# Varying a minibinder against a DUF4283 domain-containing protein

The target is a DUF4283 domain-containing protein from Magnoliopsida.

Target sequence: MAMEIVRNERAGAEVVYGAEACYQHSVDLLQELGFPKGVLPLKDLEECGRVRETGFIWMKLKVPYEHLFKEIGSRVSYGTEFTAYVERLKMKKMTGVKSKQLMVWVPITEMSMDEPESSKIHFKSSFGMGRSFPVSAFQNGE

Starting minibinder sequence: NKILNDFISNVRNDLREFRIGARRIARRYRRAVRRGSRRGARRAARRMRILTFILISDLIYYIREYIKGLIEEARSQ

Computed backbone of the complex, before any changes:
């Protein structure tokens, strides 16, 4: 039965270590999934893993990190570990990400795009309600 | 009018999701009370408060986006 597989989500993962390798891993992953690279603006990653058979991923940070998406005025907090189940244009069961809505930090558990060149990205909270933002808000301009 | 339709669609969707979430939380609350679980009842009440804050926050956000759209439409004339 599949219960042991559920207990060990990281079995069979491809793992990379170090900030440079993890950054490249995260950029390549986002591009493969069809997301703009600025949608996960994580820095100083220590470890990243991906289980291709299930789509499970994780990314470990040294310290918690807050980011302000200026164009949309959204403050987002990342814990020391981000996890998700990924597929093309979608991340599900996300953990380690919260958005500040009014005076409350709300876990964000899903993000998706309707099509590869969509102008909008959809996010859902752990309560099922969501917001959509323009893709331009997540461009990592240098 | 796309600006108005987007606003209505977003609000309707949020109200639908809120109603679903509130119903689930209410069931958990009633079950906790029936079982004498004070921790369960307080957890359900807290989750309901958070759900309500999220709805209010989303409505404020959608109203702001609607107003921005009207301003941009007027500017382009």
């Amino acid at each position: 039965m599949a219960m042991e597989i559920v207990r060990n989500e990281r079995a069979g993962a491809e793992v990379v270590y170090g900030a440079e390798a993890c950054y490249q891993h995260s950029v390549d992953l986002l591009q493969e999934l069809g997301f703009p690279k600025g949608v996960l603006p994580l820095k100083d990653l220590e470890e990243c893993g991906r289980v291709r058979e299930t789509g499970f991923i994780w990314m470990k940070l040294k310290v918690p990190y807050e980011h302000l998406f200026k164009e949309i005025g959204s403050r987002v907090s990342y814990g020391t570990e981000f996890t998700a189940y990924v597929e093309r244009l979608k991340m599900k069961k996300m953990t380690g990400v919260k958005s500040k809505q009014l005076m409350v930090w709300v876990p964000i558990t899903e993000m998706s795009m309707d099509e590869p060149e969509s102008s909008k990205i959809h996010f859902k909270s752990s309560f099922g309600m969501g917001r959509s933002f323009p893709v331009s808000a997540f461009q990592n301009g240098e | 009018n796309k600006i108005l339709n987007d606003f209505i669609s977003n609000v309707r969707n949020d109200l639908r999701e809120f109603r679903i979430g509130a119903r689930r939380i209410a069931r958990r609350y009633r079950r906790a009370v029936r079982r004498g679980s004070r921790r369960g009842a307080r957890r359900a009440a807290r989750r309901m408060r958070i759900l309500t804050f999220i709805l209010i926050s989303d409505l404020i956000y959608y109203i702001r986006e609607y107003i921005k759209g009207l301003i941009e439409e007027a500017r382009s004339q």

All structures and binding outcomes here are computed predictions, not measurements.

## 1. S57M

The S57M variant is predicted to bind more loosely than the starting design, which remains the current lead. The substitution replaces a small hydroxyl side chain on the binder's second helix with a long, nonpolar one. Neither design can be placed reliably on the target, so contacts cannot explain the loss.

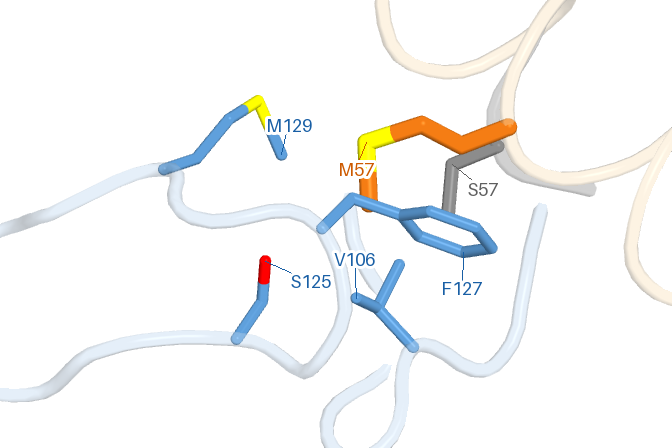
S57M near target V106, S125, F127 and M129, with the old binder laid onto the new pose, the old side chain gray, the new one orange and target residues blue. These views use one predicted model apiece and draw its polar contacts as dashes; the text follows the consensus of the predictions, so the two can differ.

## 2. Y61W

In the computational screen, Y61W is predicted to leave binding about unchanged, and it is not kept. Tryptophan preserves an aromatic ring at this second-helix position, which may be why it is tolerated, although the pose remains uncertain.

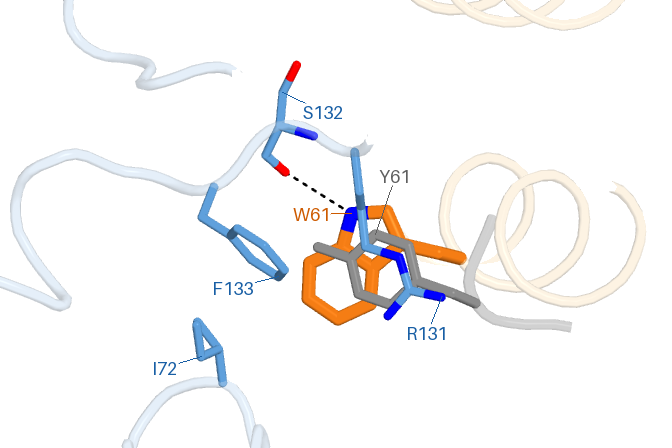
Y61W near target I72, R131, S132 and F133.

## 3. D14Y and S57I

With D14Y and S57I, the modelled association with the target seems to deteriorate, and both are dropped. The first helix trades an acid for a large aromatic residue, while the second trades serine for a branched hydrocarbon. There is no dependable pose, and the effects cannot be separated.

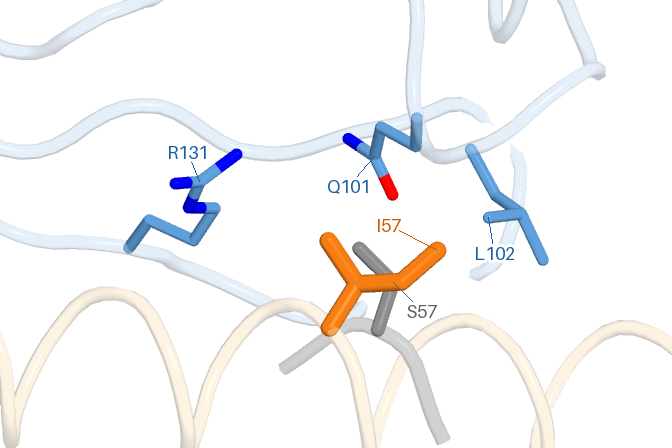
S57I near target Q101, L102 and R131.

## 4. Y61R

Swap in Y61R and the expected result is a weaker binder, so tyrosine stays. Since tryptophan is tolerated here, the position may prefer an aromatic ring to a flexible, positively charged chain. No reliable contacts are available to check that inference.

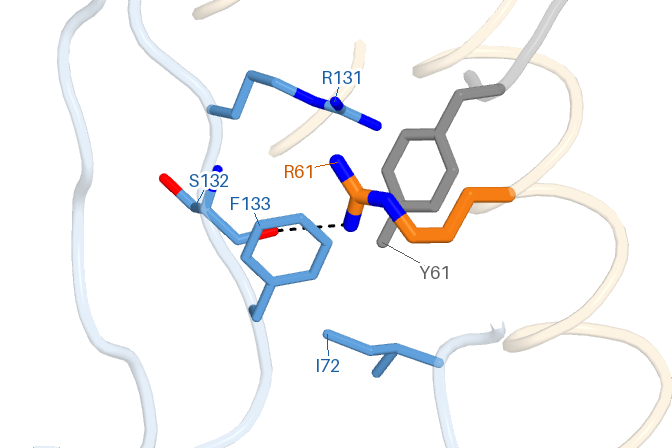
Y61R near target I72, R131, S132 and F133.

## 5. I50F and D58S

With I50F and D58S, the binder is predicted to rank below the current lead. The pair adds aromatic bulk and removes a negative charge along the second helix. With the binder's placement unresolved, the cause is unclear, and neither is kept.

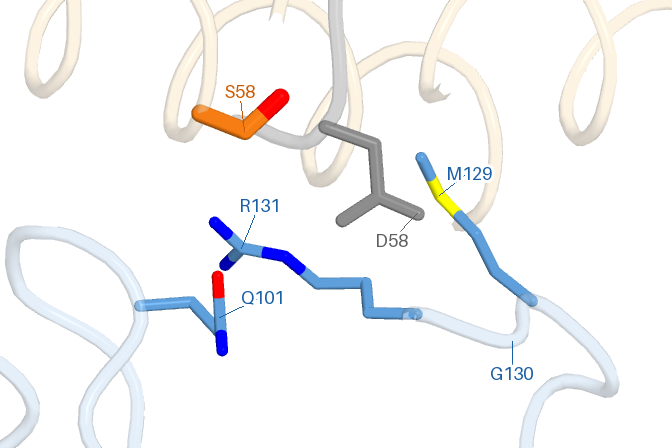
D58S near target Q101, M129, G130 and R131.

## 6. D58L

D58L gives a binder computed to be looser than the current lead, so aspartate stays. Leucine has a similar branching pattern but cannot form side-chain hydrogen bonds or salt bridges. The lost charge may matter, though neither pose is certain enough to show it.

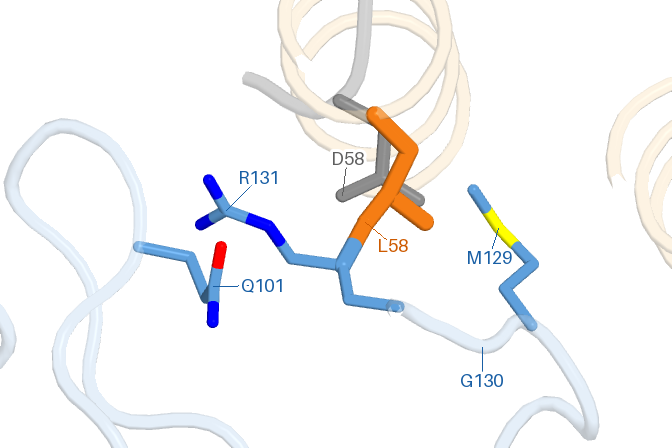
D58L near target Q101, M129, G130 and R131.

## 7. S57V

The screen predicts that S57V weakens binding, and it is set aside. Again there are no trustworthy contacts. Still, the methionine, isoleucine and valine variants all fall behind (isoleucine as part of a pair), suggesting that binder position 57 disfavors nonpolar side chains.

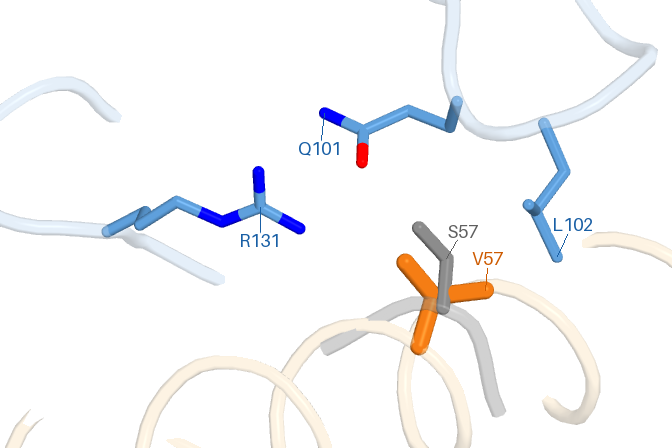
S57V near target Q101, L102 and R131.

## 8. G21N

With G21N, the predicted association improves greatly, and this variant becomes the current lead. Where the glycine design has no reliable placement, the binder's new N21, on the first helix, rests against target F127 and hydrogen-bonds to its backbone.

An amide suits a target loop, where backbone groups are often free to take a partner, and this bond may help fix the binder in place. Replacing flexible glycine could also steady the helix.

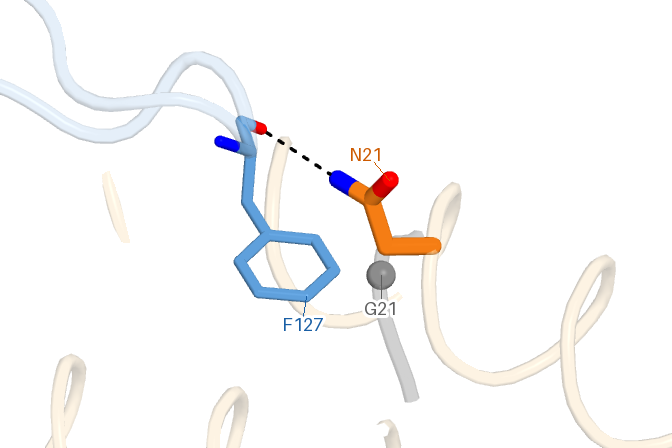
G21N beside target F127.

## 9. S57T

Swap in S57T and the variant is expected to bind much like the current lead, which keeps its serine. Binder S57 lies against target Q101 and L102 and hydrogen-bonds to target R131 through both side chain and backbone. Threonine retains the L102 contact and the backbone bond, while its hydroxyl bonds to Q101 instead. Elsewhere, binder I50 loses contact with target F127.

Threonine is shaped like valine, so its better showing hints that the hydroxyl matters, although the two are tested on different leads.

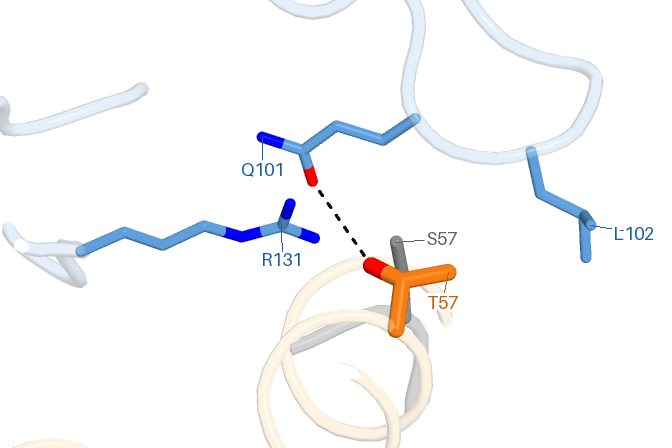
S57T with target Q101, L102 and R131.

## 10. S57Q

With S57Q, predicted binding ranks below that of the current lead, and serine again stays. Glutamine loses serine's hydrogen bonds and only grazes target L102 and R131. Polarity alone seems insufficient: the polar group probably needs to sit close to the helix.

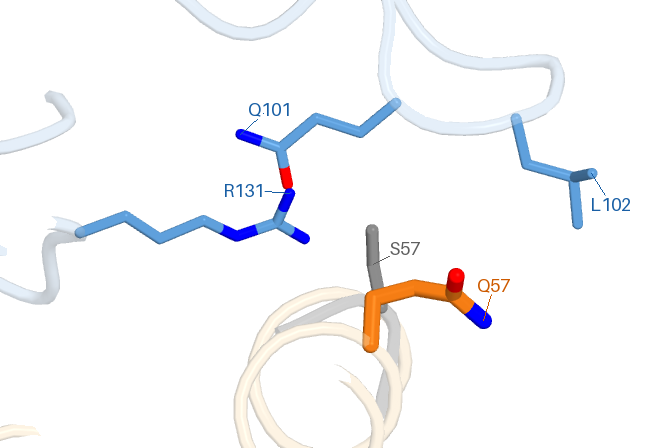
S57Q with target Q101, L102 and R131.

## 11. D14N

The D14N variant is predicted to bind more tightly and becomes the current lead, carrying G21N with it. On the first helix, binder D14 rests against target M129. Asparagine keeps that contact and adds a hydrogen bond to the backbone of target G130, plausibly because an amide can donate a hydrogen bond where a carboxylate cannot.

Other shifts may contribute. Binder Y62 now meets target R131 and bonds to the backbone of target S132, while binder E17 loses its contact with target M129.

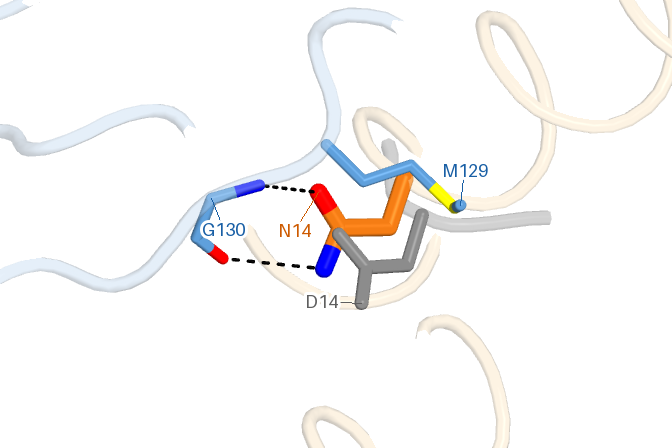
D14N with target M129 and G130.

## 12. N14A

In the screen, N14A is predicted to weaken binding sharply, and it is rejected. Alanine cannot make asparagine's bond to the backbone of target G130 and scarcely reaches target M129. Binder E17 also loses its contact with target G128, and binder Y62 its bond to target S132. In this lead, asparagine appears to support a wider set of contacts along the target strand.

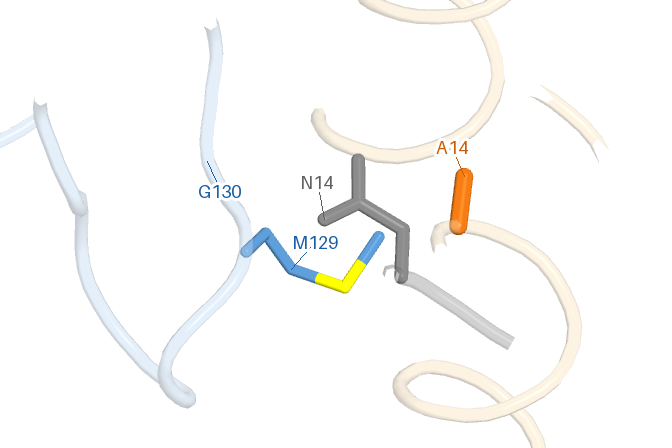
N14A with target M129 and G130.

## 13. F53I and Y62D

With F53I and Y62D, the modelled association seems to improve, and both second-helix substitutions enter the current lead. Binder I53 contacts target L102 and V104 just as phenylalanine does, an aliphatic side chain against an aliphatic patch. Binder D62 has no lasting target contact, giving up tyrosine's packing against target R131 and its bonds to the backbone of target G130 and S132.

The first helix's contacts also change. Binder E17 leaves target G128 and bonds to the G130 backbone, binder F18 meets target M129, and binder N21 bonds to the G128 backbone. Meanwhile, binder N14 loses its hold on M129 and G130. This rearrangement may account for the gain, but neither substitution can be credited alone.

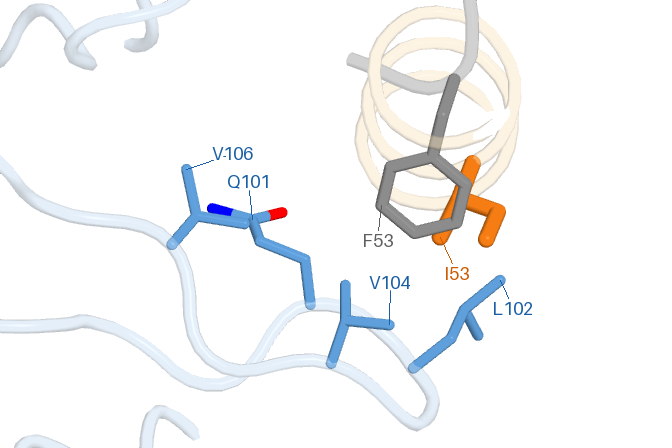
F53I with target Q101, L102, V104 and V106.

## 14. N14L

Swap in N14L and computed binding ends up level with the current lead, which is retained. Binder N14 now only brushes target M129 and G130, so there is probably little to lose. Leucine restores packing against M129 without an evident benefit.

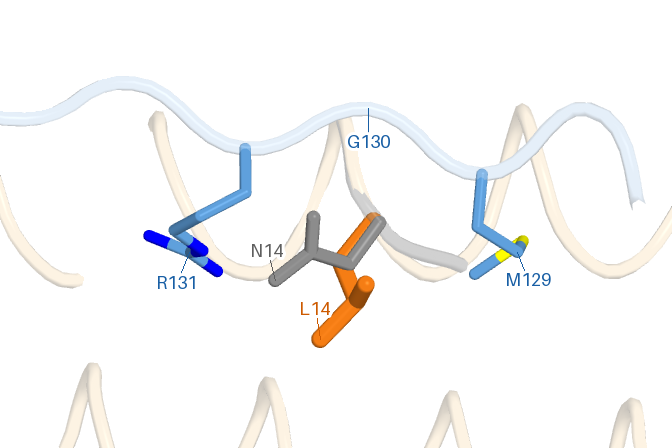
N14L with target M129, G130 and R131.

## 15. S9A and R12K

With S9A and R12K, the binder is predicted to rank alongside the current lead, and neither is adopted. These first-helix positions make no persistent target contact before or after, which probably explains why mild changes there have little effect.

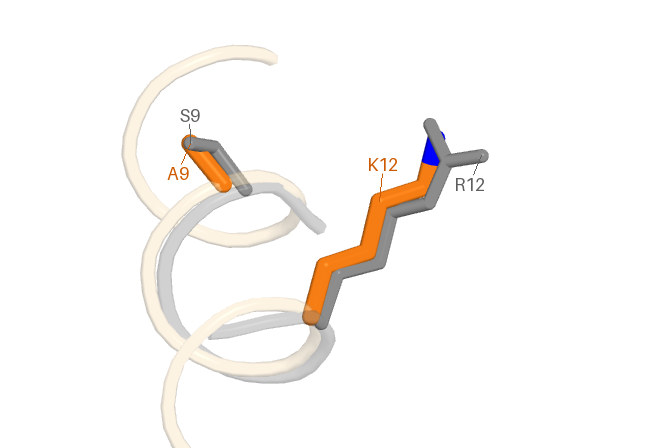
S9A and R12K, with no target residue close enough to be drawn.

## 16. N14S

The N14S variant is predicted to bind on par with the current lead, so asparagine stays. Its faint contact with target M129 and G130 becomes, with serine, a faint contact with M129 alone.

Compare the large predicted cost of alanine in variant 12, where binder N14 has a hydrogen bond to lose. Now that binder E17 bonds to target G130, position 14 seems to matter less. A position's importance can depend on the rest of the sequence.

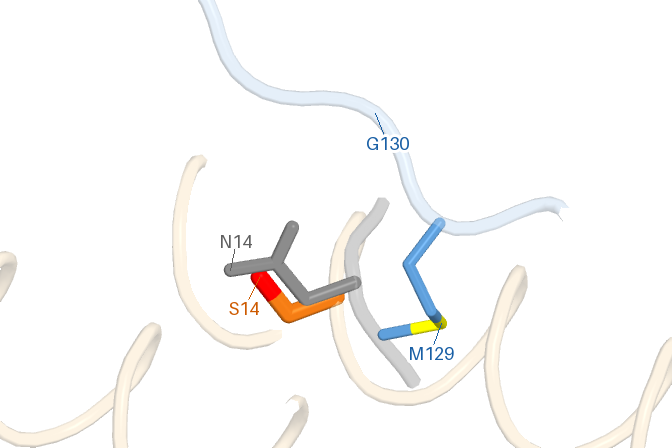
N14S with target M129 and G130.

## 17. I54V and D58H

The screen predicts weaker binding for I54V with D58H, and both are discarded. On the second helix, binder I54 nestles against target V106, F127 and M129; the shorter valine loses F127 and picks up target Q101. Binder D58 forms a salt bridge with target R131, whereas histidine merely lies against target M129, G130 and R131.

Losing the charge pair is a plausible cause, consistent with the earlier serine and leucine variants at position 58. The altered packing at position 54 could contribute too.

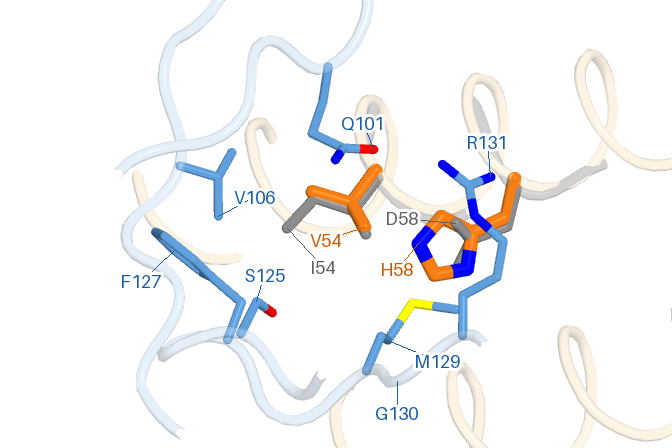
I54V and D58H with target Q101, V106, F127, M129, G130 and R131.

## 18. E17Q

With E17Q, the predicted association seems to hold, and the current lead is unchanged. Like glutamate, glutamine at this first-helix position rests on target M129 and bonds to the backbone of target G130; it also adds packing against G130. Reach and hydrogen bonding appear to matter more here than charge.

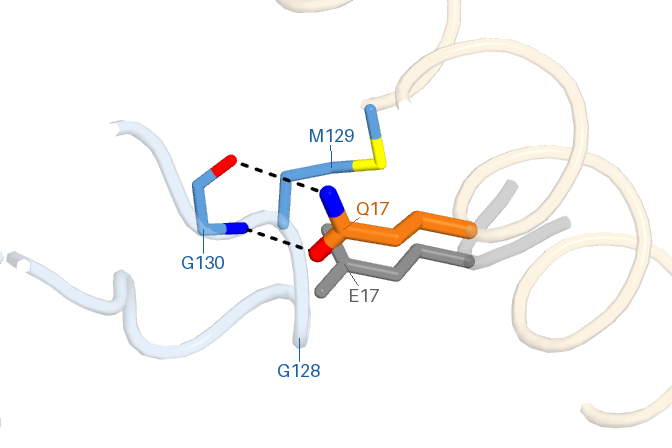
E17Q with target G128, M129 and G130.

## The final design and what the target favors

The best design overall is variant 13, carrying D14N, G21N, F53I and Y62D. It is predicted to bind far better than the start, and its interface is modelled with confidence.

Final sequence: NKILNDFISNVRNNLREFRINARRIARRYRRAVRRGSRRGARRAARRMRILTIILISDLIYDIREYIKGLIEEARSQ

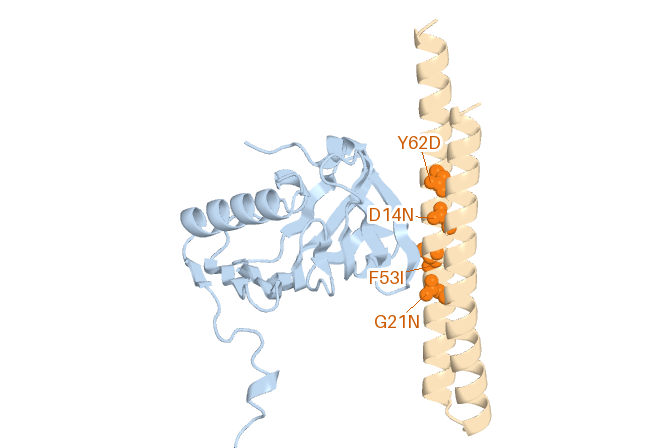
The whole final complex, with the target pale blue, the binder pale orange and the side chains that differ from the start as orange spheres.

On the binder's first helix, the predictions favor polar side chains that reach the target backbone from F127 to G130. Asparagine at binder position 21 gives the largest gain from a single substitution, and position 17 accepts glutamate or glutamine. Position 14 favors asparagine while it bonds to target G130, but tolerates leucine or serine once position 17 makes that connection.

Around these bonds, the favored design covers nonpolar target residues with nonpolar side chains. Binder F18, L51 and I54 meet target M129. Binder I50 and I54, joined by the long side chain of R47, meet target F127. Binder I53, I54 and I56 together cover target L102, V104 and V106. Several of these binder positions are never varied, so their roles rest on the modelled structure alone.

Near target R131, the predictions favor a small hydroxyl side chain at binder position 57, aspartate at 58 for the salt bridge, and an aromatic ring at 61, where tyrosine also lies against target F133. They argue against nonpolar or long side chains at 57, removing the acid at 58, arginine at 61, and trimming away a side chain that is hydrogen-bonded to the target backbone without another to take its place.